# Editing an antibody Fv against the CRISPR protein Csm2

The target is the CRISPR system Cms protein Csm2 from Chloroflexota.

Target sequence, possibly one domain of the protein: MGAVIRKRKINKGGRMSTVKEIMNADSSGKEMVTFSDAKGKELARDLKRSQIRNIFAEARKIESEWGMSSSAAMRSLNMLKPKLAYQAKRHKEVEPLRLVLVEAIDEVGNAKTEGEREQKFQRFMDLFESILAYHRFHGGN

Starting Fv, numbered sequentially along each chain: VH: QVQLQESGPGLVEPSGTLSLTCAVSGGSISDDYALTWVRQTPGTGLEWIGEIFLDKPANYNPSLKSRVTISVDKSKNQFSLKLSSVIAADTAAYYCARSSFSKPWEYYWGQGTLVTVSS VL: DIQMTQSPSSLSASVGDRVSITCRASQNDANLLNWYQQKPGKAPKLLINAGFILQSGVPSRVSGSGSGTDFTLTISSLQSEDFATYYCQQITPSSETFGQGTKVEIK

This is the structural model for those sequences.
Amino acid sequence: MGAVIRKRKINKGGRMSTVKEIMNADSSGKEMVTFSDAKGKELARDLKRSQIRNIFAEARKIESEWGMSSSAAMRSLNMLKPKLAYQAKRHKEVEPLRLVLVEAIDEVGNAKTEGEREQKFQRFMDLFESILAYHRFHGGN
Amino acid sequence: QVQLQESGPGLVEPSGTLSLTCAVSGGSISDDYALTWVRQTPGTGLEWIGEIFLDKPANYNPSLKSRVTISVDKSKNQFSLKLSSVIAADTAAYYCARSSFSKPWEYYWGQGTLVTVSS
Amino acid sequence: DIQMTQSPSSLSASVGDRVSITCRASQNDANLLNWYQQKPGKAPKLLINAGFILQSGVPSRVSGSGSGTDFTLTISSLQSEDFATYYCQQITPSSETFGQGTKVEIK
């Protein structure tokens, strides 16, 4: 029993989709919702509503920048990664959210065209917003 | 501009306590900053000792955790290192540093101070 | 519990050479990796934050690349001020670990 079981969830069909799969393949959004429900429940244990909303506000600022300059917004999105790492150092309850967001940001950065990048950025925003909603649903304080 | 300055005794007897203070000028200590101690020995390179955020428990290098305490004095704009039960291997240059949550690319280091463990 | 392996431990090079220094983490936890330069008698100087963010005042010939477990610091055309010891640093939520260092010496 290798015990490599950290934060893994198995849905009724076997395994839960990864963030990479959600970012690249989940056209209907069903896997995003299933993932976000489970992640939101996990986060609700220790992560406060004000903490996740403050991080989401950073993402909203980046979304606003995207409309003006996609290159400036992408730089700001990459800069979110070190900000999250330092927040998780101070507030260890942020770490499960940080891991999801960093993986999603990396998928945005891996896009080959500007159109694909914008589409993946919107997917990142949808994922984060879904997690925020389920955090509240599961009684996040 | 932000400056950090280490101070404390340069010589400590074996089994005694190494005690250093880092004074911050040109900026403040607040909950937005990680306050860090690092040391460097001639043979081992850089070693992270630990860090503290205002009003949070410190994080320590597991190899030193049983002997180390980092604390903050906000009113004096200072933070401190105590390392107990010192041995010759604790002879090192000791550095303090400060980094920001909101601008994690902003790192400020002290000049370093040599502490020798010797009778 | 992350181990950092930095290589090489030293290298000799001439002005104008391209040099590369690597760090390998024992596992991928999406942690930060920083690069530092240190000259004798001086505090370490942060060159690169988070694997790619060039610090203010660092010349563009210095760059960082890699992700996951493998990271590289590259100096594309070595200058006399680049002879120093270089360290990688991994930052986790609860700890930091420095690599062993790479001494870059004039040939």
């Amino acid at each position: 029993m290798g015990a490599v079981i950290r934060k893994r969830k198995i849905n009724k069909g076997g395994r839960m989709s990864t963030v990479k799969e959600i970012m690249n393949a989940d056209s209907s959004g069903k896997e995003m919702v299933t993932f976000s429900d489970a992640k939101g429940k996990e986060l609700a244990r220790d992560l406060k509503r004000s903490q996740i909303r403050n991080i989401f506000a950073e993402a909203r600022k980046i979304e606003s920048e995207w409309g003006m300059s996609s290159s400036a917004a992408m730089r700001s999105l990459n800069m979110l990664k070190p900000k999250l790492a330092y927040q998780a150092k101070r507030h260890k309850e942020v770490e499960p959210l940080r891991l999801v967001l960093v993986e999603a940001i990396d998928e945005v950065g891996n896009a080959k065209t500007e159109g694909e990048r914008e589409q993946k950025f919107q997917r990142f925003m949808d994922l984060f917003e879904s997690i925020l909603a389920y955090h509240r649903f599961h009684g996040g304080n | 501009q932000v400056q950090l300055q280490e101070s404390g005794p340069g010589l400590v007897e074996p089994s005694g306590t190494l005690s250093l203070t880092c004074a911050v000028s040109g900026g403040s200590i607040s909950d937005d900053y990680a306050l860090t101690w690092v040391r460097q020995t001639p043979g081992t390179g850089l070693e992270w000792i630990g860090e503290i955020f205002l009003d949070k428990p410190a994080n320590y290098n597991p190899s030193l955790k049983s002997r180390v305490t980092i604390s903050v004095d906000k009113s004096k704009n200072q933070f401190s290192l105590k390392l107990s039960s010192v041995i010759a291997a604790d002879t090192a240059a000791y550095y303090c540093a400060r980094s920001s949550f909101s601008k994690p690319w902003e790192y400020y280091w002290g000049q370093g101070t040599l502490v020798t463990v010797s009778s | 519990d992350i181990q950092m392996t930095q290589s090489p431990s030293s290298l000799s090079a001439s002005v104008g050479d391209r040099v590369s220094i690597t760090c390998r983490a024992s596992q991928n936890d999406a942690n930060l990796l920083n690069w530092y330069q240190q000259k004798p008698g001086k505090a370490p100087k942060l060159l690169i934050n988070a694997g790619f963010i060039l610090q203010s005042g660092v010349p563009s010939r210095v760059s960082g690349s890699g992700s996951g477990t493998d990271f590289t610091l590259t100096i594309s055309s070595l200058q006399s001020e680049d002879f120093a010891t270089y360290y990688c640093q991994q930052i986790t939520p609860s700890s930091e670990t420095f690599g062993q260092g790479t001494k870059v010496e004039i040939k």

All structures here are computer models, and all effects on binding are predicted from them rather than measured.

## Heavy-chain Asp31Ser with light-chain Leu32Asp and Pro93Ser

This mutant puts serine in place of heavy-chain Asp31, which forms a salt bridge with target Arg90. It also has aspartate in place of light-chain Leu32, which rests on target Pro82, Ala85 and Tyr86, and serine in place of light-chain Pro93, which meets target Ala88 and Glu95.

The modelled interface deteriorates sharply, and the starting design remains the running best. The antibody cannot be placed reliably. Burying a charge on a nonpolar patch is a plausible cause, though any of the edits could contribute.

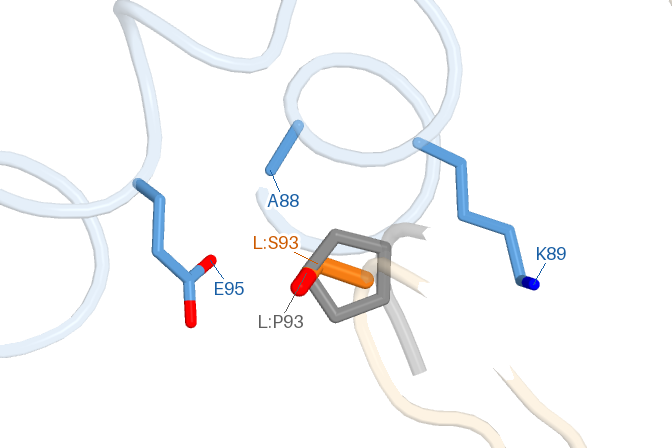
Light-chain Pro93Ser near target Ala88, Lys89 and Glu95, with the old side chain gray, the new one orange and the target blue. In every panel, a dashed line is a polar contact in that particular model; some don't hold up in repeat predictions, and the text doesn't count them.

## Heavy-chain Trp105Gln

Heavy-chain Trp105 lies against target Met79 and Lys83. Glutamine in place of it is predicted to be neutral and is not kept. Gln105 makes no lasting contact, but heavy-chain Pro104 now reaches Met79, perhaps compensating for the missing ring.

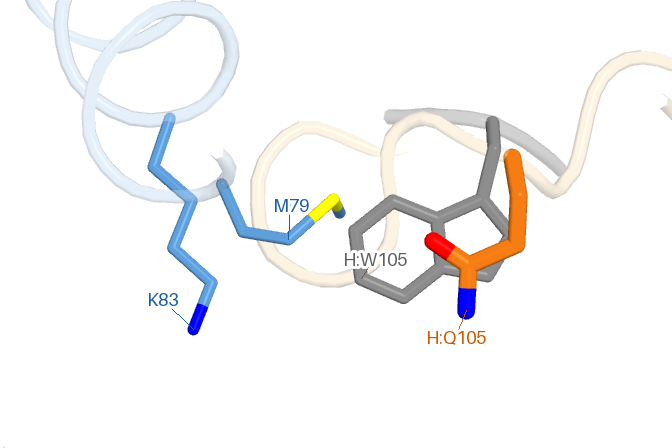
Heavy-chain Trp105Gln with target Met79 and Lys83.

## Heavy-chain Asn59Glu

Next comes glutamate in place of heavy-chain Asn59, which only grazes target Lys89 and Lys92. Predicted binding is about unchanged, so asparagine stays. Glu59 rests against Lys92 without forming a salt bridge, which may explain why the complementary charge adds little.

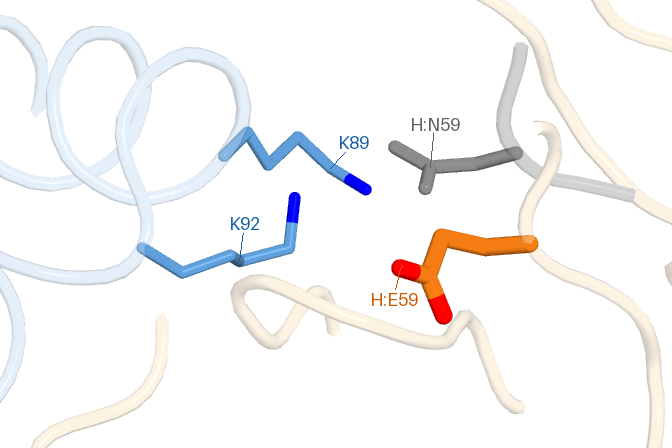
Heavy-chain Asn59Glu beside target Lys89 and Lys92.

## Light-chain Ile53Val, Thr92Glu and Pro93Ala

The light chain receives valine in place of Ile53, glutamate in place of Thr92 and alanine in place of Pro93. The old residues respectively touch target Met79, make a backbone hydrogen bond to target Lys89, and lie on target Ala88 and Glu95.

The combination is expected to hurt and is dropped. The Met79 and Lys89 contacts survive, but Ala93 misses Glu95, and heavy-chain Asp31 loses its polar bonds to target Arg90. Removing the rigid proline may shift the fit, although its effect is not isolated.

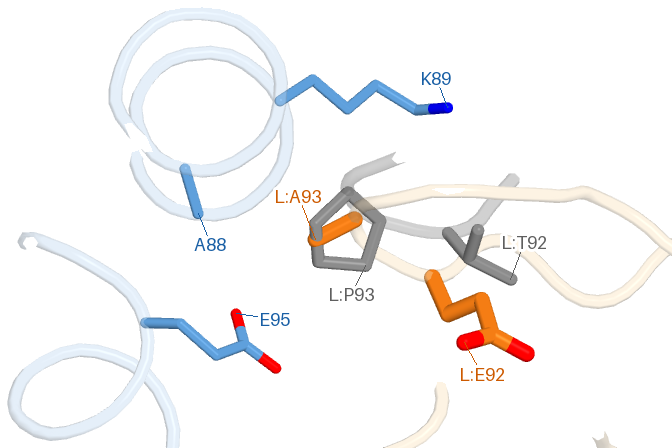
Light-chain Pro93Ala and Thr92Glu with target Ala88, Lys89 and Glu95.

## Heavy-chain Lys56Met with light-chain Ile53Glu

Here methionine in place of heavy-chain Lys56, which leans on target Arg90, accompanies glutamate in place of light-chain Ile53, the partner of target Met79.

The mutant comes out behind in the prediction and is set aside. The antibody docks differently, with Met56 against target Lys48 and Gln51 and Glu53 off the surface. A carboxylate suits methionine poorly, but either edit could drive the move.

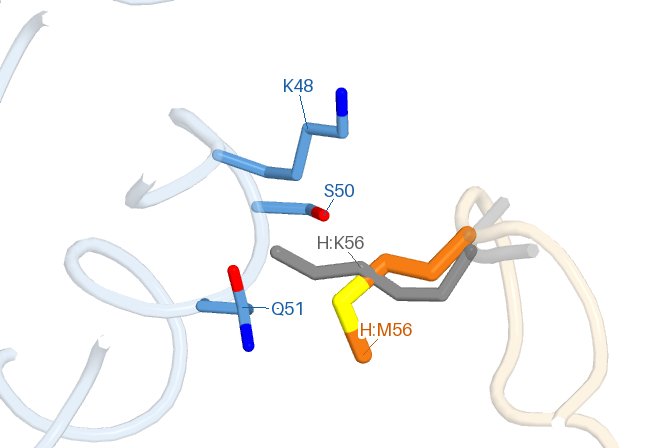
Heavy-chain Lys56Met near target Lys48, Ser50 and Gln51, with the old binder overlaid on the new pose.

## Heavy-chain Ala34Leu

This mutant has leucine in place of heavy-chain Ala34, a CDR-H1 residue with no consistent target contact.

The modelled interface improves, making this the running best. Leu34 reaches target Tyr86 and Lys89. Heavy-chain Ser99 now hydrogen-bonds to Tyr86, and heavy-chain Phe101 adds contact with target Gln87. With these neighbors, the larger nonpolar side chain probably fills a gap beside the tyrosine ring.

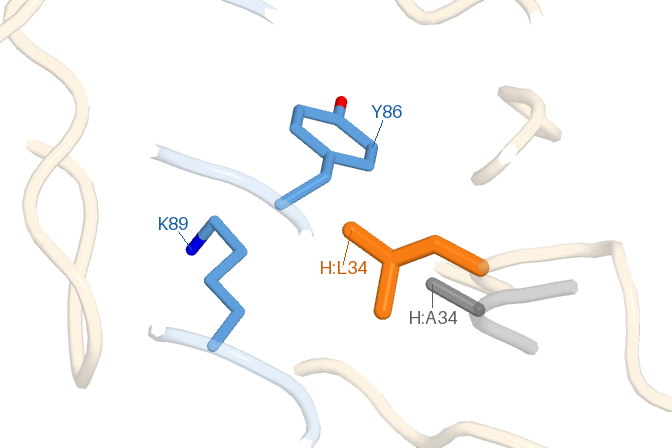
Heavy-chain Ala34Leu with target Tyr86 and Lys89.

## Heavy-chain Pro104Glu

In CDR-H3 of the running best, heavy-chain Pro104 sits against target Pro82 and Tyr86. Glutamate in place of it makes little predicted difference and is not adopted. Glu104 leaves the surface, and heavy-chain Ser99 loses its hold on Tyr86. The contacts do not explain why these losses are tolerated.

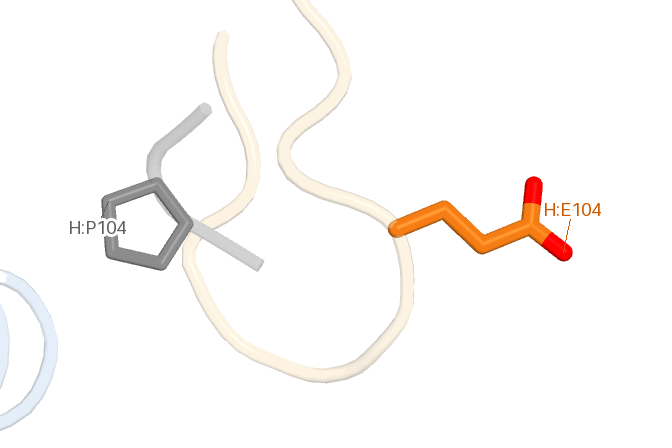
Heavy-chain Pro104Glu, with the old binder overlaid on the new pose and no target residue near enough to draw.

## Light-chain Ser95Gly

The edit is glycine in place of light-chain Ser95, a CDR-L3 residue that brushes target Lys89. It is predicted to be neutral, and serine stays. Gly95 gains a backbone hydrogen bond to Lys89, a benefit that extra loop flexibility may offset.

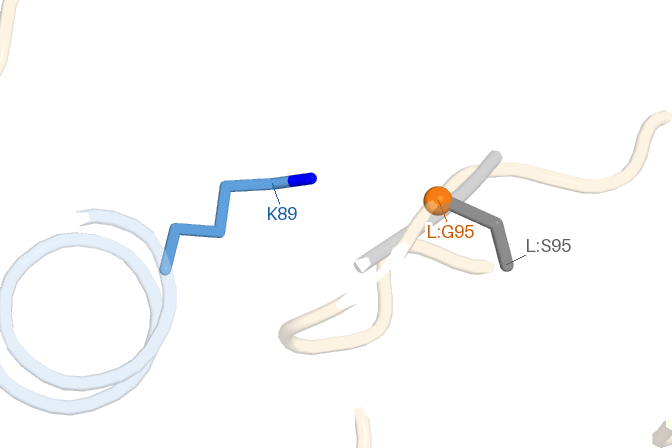
Light-chain Ser95Gly beside target Lys89.

## Light-chain Ser95Thr

With threonine in place of light-chain Ser95, the same marginal neighbor of target Lys89 gains a methyl group. The prediction hardly moves, and the running best stands. Thr95 also just skims the lysine, suggesting that a small side chain here contributes little.

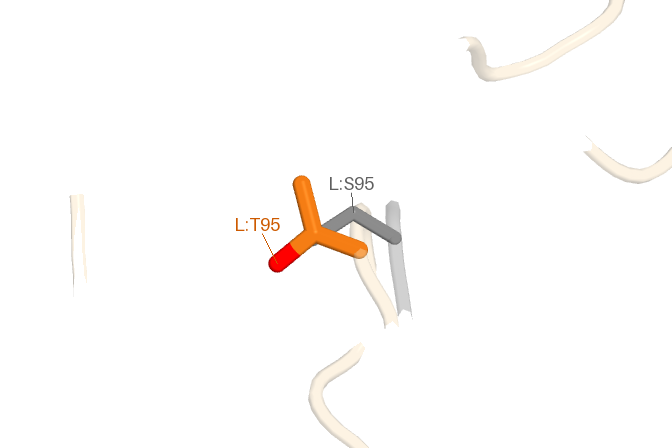
Light-chain Ser95Thr, with no target residue near enough to draw.

## Heavy-chain Ser99Met with light-chain Ile53Thr

This mutant pairs methionine in place of heavy-chain Ser99, which hydrogen-bonds to target Tyr86, with threonine in place of light-chain Ile53, which covers target Met79.

The pair is predicted to diminish binding and is discarded. Both new residues only graze their partners, and heavy-chain Pro104 lets go of target Pro82 and Tyr86. Methionine may be too long for its space, or threonine too small and polar for Met79.

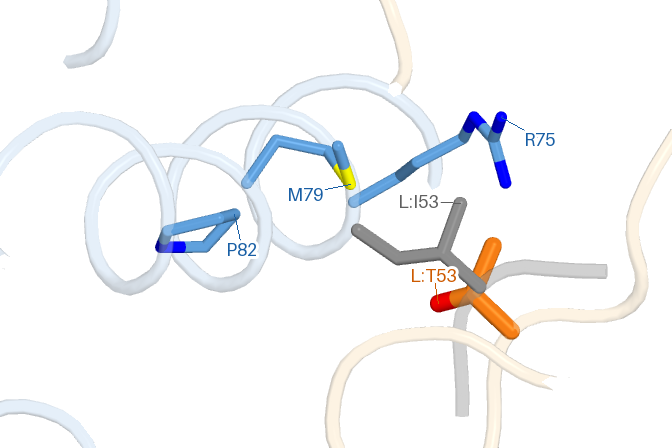
Light-chain Ile53Thr with target Arg75, Met79 and Pro82.

## Heavy-chain Asp31Tyr and Pro104Lys

The heavy chain takes tyrosine in place of Asp31, salt-bridged to target Arg90, and lysine in place of Pro104, which contacts target Pro82 and Tyr86.

The mutant comes out level in the prediction, and neither edit is kept. Lys104 makes no stable contact. Tyr31 retains the backbone hydrogen bond to Arg90 and lies against it, while heavy-chain Asp55 takes over the salt bridge. The arginine appears to accept more than one acidic partner.

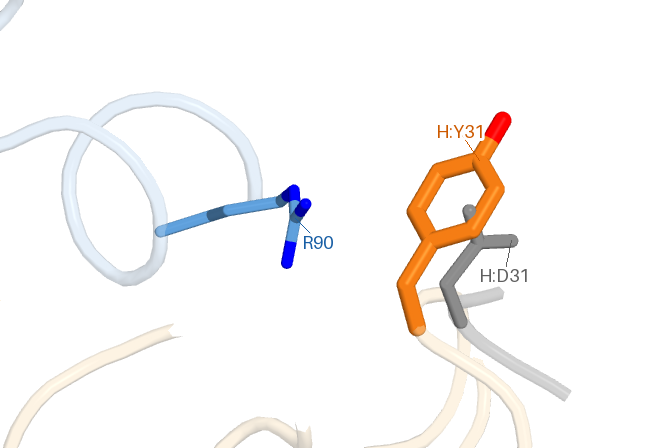
Heavy-chain Asp31Tyr beside target Arg90.

## Heavy-chain Ser99Asn and Phe101Thr with light-chain Ala50Pro

The heavy-chain edits are asparagine in place of Ser99, bonded to target Tyr86, and threonine in place of Phe101, which spans target Tyr86, Gln87 and Arg90. Proline in place of light-chain Ala50, a contact of target Pro82, joins them.

The set is predicted to be neutral and is not carried forward. Asn99 and Thr101 both touch Tyr86, as light-chain Ile91 now does, and Pro50 stays on Pro82. The phenyl ring seems dispensable in this setting.

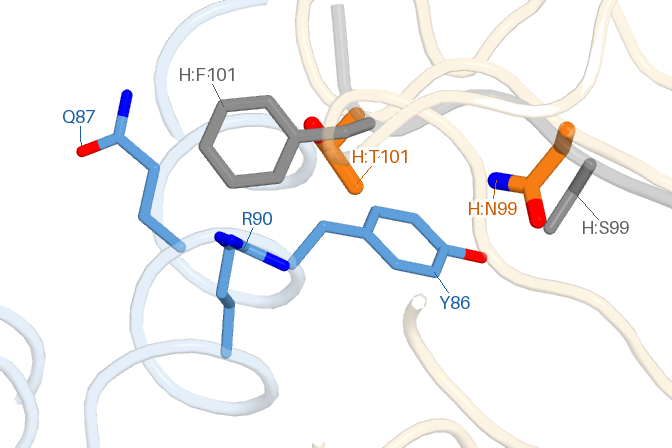
Heavy-chain Phe101Thr and Ser99Asn with target Tyr86, Gln87 and Arg90.

## Heavy-chain Phe53Gly and Phe101Leu

This mutant has glycine in place of heavy-chain Phe53, which lies across target Lys89 and Arg90, and leucine in place of heavy-chain Phe101, against target Tyr86, Gln87 and Arg90.

Together they are predicted to be deleterious, so the running best is unchanged. Leu101 still meets Tyr86 and Arg90, whereas Gly53 scarcely reaches Arg90. Losing Phe53 is the likelier cause, since its ring can shield the hydrocarbon stems of lysine and arginine.

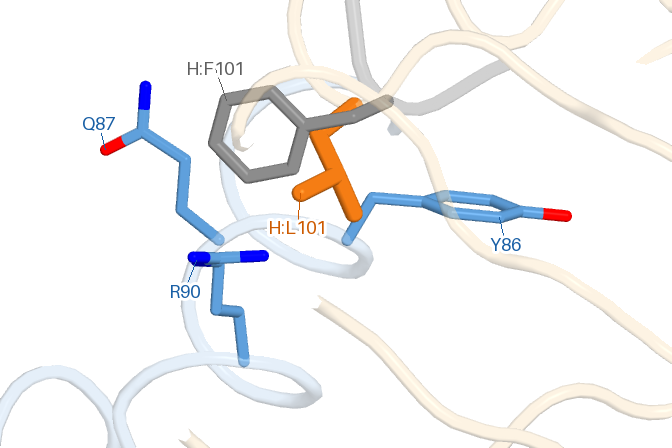
Heavy-chain Phe101Leu with target Tyr86, Gln87 and Arg90.

## Heavy-chain Asn59Asp, Ser99Thr and Phe101Gly

The heavy chain receives aspartate in place of Asn59, threonine in place of Ser99 and glycine in place of Phe101. Asn59 grazes target Lys89, Ser99 hydrogen-bonds to target Tyr86, and Phe101 covers target Tyr86, Gln87 and Arg90.

The mutant is predicted to boost binding and becomes the running best. Thr99 and Gly101 make no persistent contact, but Asp59 forms a salt bridge with target Lys92, and heavy-chain Asp32 forms one with Arg90. Better charge pairing may outweigh the lost packing, though no edit can be credited alone.

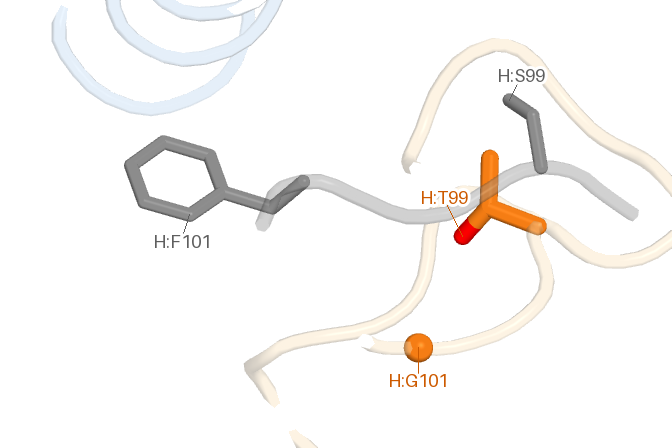
Heavy-chain Phe101Gly and Ser99Thr, with the old binder overlaid on the new pose and no target residue near enough to draw.

## Light-chain Asn31Glu and Glu96Asp

Here glutamate in place of light-chain Asn31, hydrogen-bonded to target Arg98, comes with aspartate in place of light-chain Glu96, which both packs and pairs its charge with target Lys89.

The modelled interface deteriorates, and both edits are dropped. Glu31 fails to engage Arg98 despite their opposite charges, while the shorter Asp96 keeps the salt bridge but loses the packing. Reach and geometry seem to matter alongside charge.

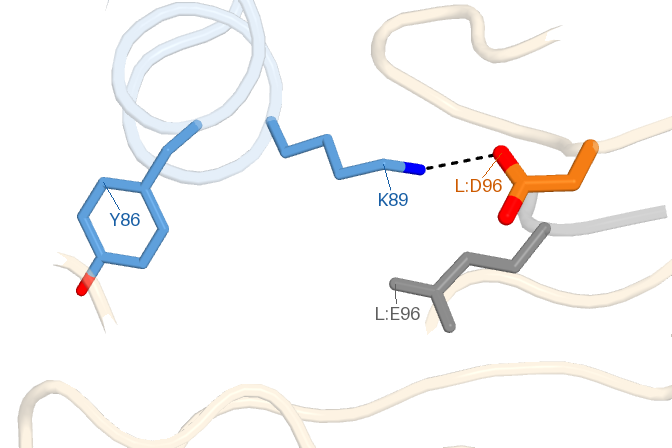
Light-chain Glu96Asp with target Tyr86 and Lys89.

## Heavy-chain Leu34Ala and Tyr107Val

Alanine in place of heavy-chain Leu34, which contacts target Tyr86 and Lys89, restores the starting residue. It comes with valine in place of heavy-chain Tyr107, which only brushes Tyr86.

This mutant comes out ahead in the prediction and becomes the running best. Val107 stays clear of the target, while Ala34 and heavy-chain Thr99 meet Tyr86 and heavy-chain Pro104 regains target Pro82. The salt bridge from heavy-chain Asp32 disappears. Smaller side chains may let the remodelled CDR-H3 settle, so leucine's earlier benefit may depend on its neighbors.

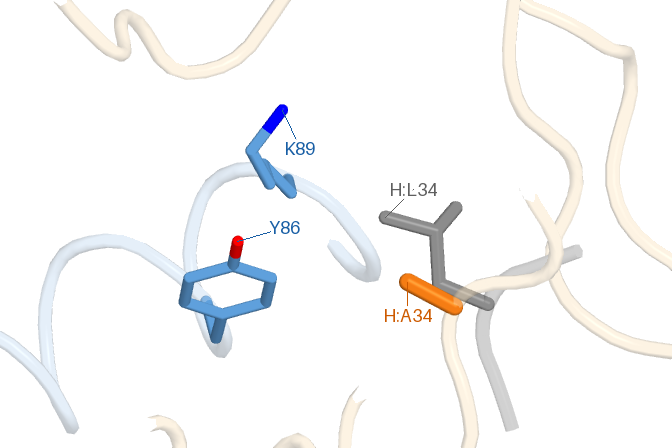
Heavy-chain Leu34Ala with target Tyr86 and Lys89.

## The resulting design

The best design overall comes out far ahead of the start in the prediction, with a confidently modelled interface. It carries heavy-chain Asn59Asp, Ser99Thr, Phe101Gly and Tyr107Val.

Its sequence is: VH: QVQLQESGPGLVEPSGTLSLTCAVSGGSISDDYALTWVRQTPGTGLEWIGEIFLDKPADYNPSLKSRVTISVDKSKNQFSLKLSSVIAADTAAYYCARTSGSKPWEVYWGQGTLVTVSS VL: DIQMTQSPSSLSASVGDRVSITCRASQNDANLLNWYQQKPGKAPKLLINAGFILQSGVPSRVSGSGSGTDFTLTISSLQSEDFATYYCQQITPSSETFGQGTKVEIK

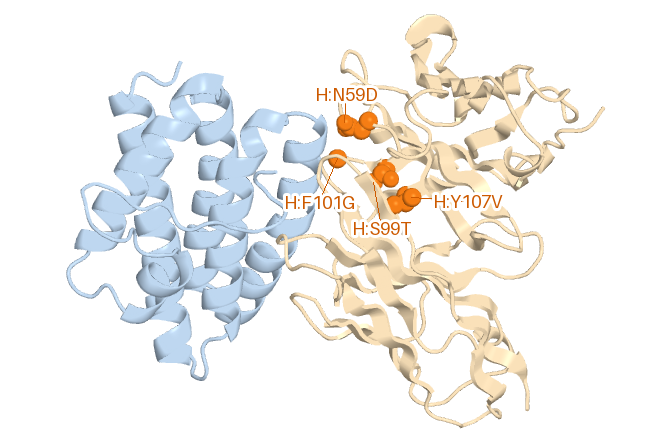
The whole final complex, with the target pale blue, the binder pale orange and side chains that differ from the start as orange spheres.

## What this target wants from a binder

The predictions favor well-placed acids against the target's basic residues: heavy-chain Glu51 and light-chain Glu96 at Lys89, heavy-chain Asp31 or a nearby acid at Arg90, and heavy-chain Asp59 at Lys92. They also favor an aromatic ring at heavy-chain position 53, across target Lys89 and Arg90.

Nonpolar light-chain residues cover the neighboring helical surface, with Ile53 on target Met79, Leu32 on Pro82 and Ala85, and Pro93 on Ala88. Around target Tyr86, the best modelled fit uses small residues at heavy-chain positions 34, 99 and 101. Light-chain position 95 and heavy-chain positions 104 and 105 tolerate the substitutions tried.

The predictions argue against putting charges on the nonpolar contacts of the light chain, shrinking light-chain Ile53 or Glu96, replacing light-chain Pro93, or removing heavy-chain Phe53. Each warning rests on combined edits, so the individual costs remain uncertain.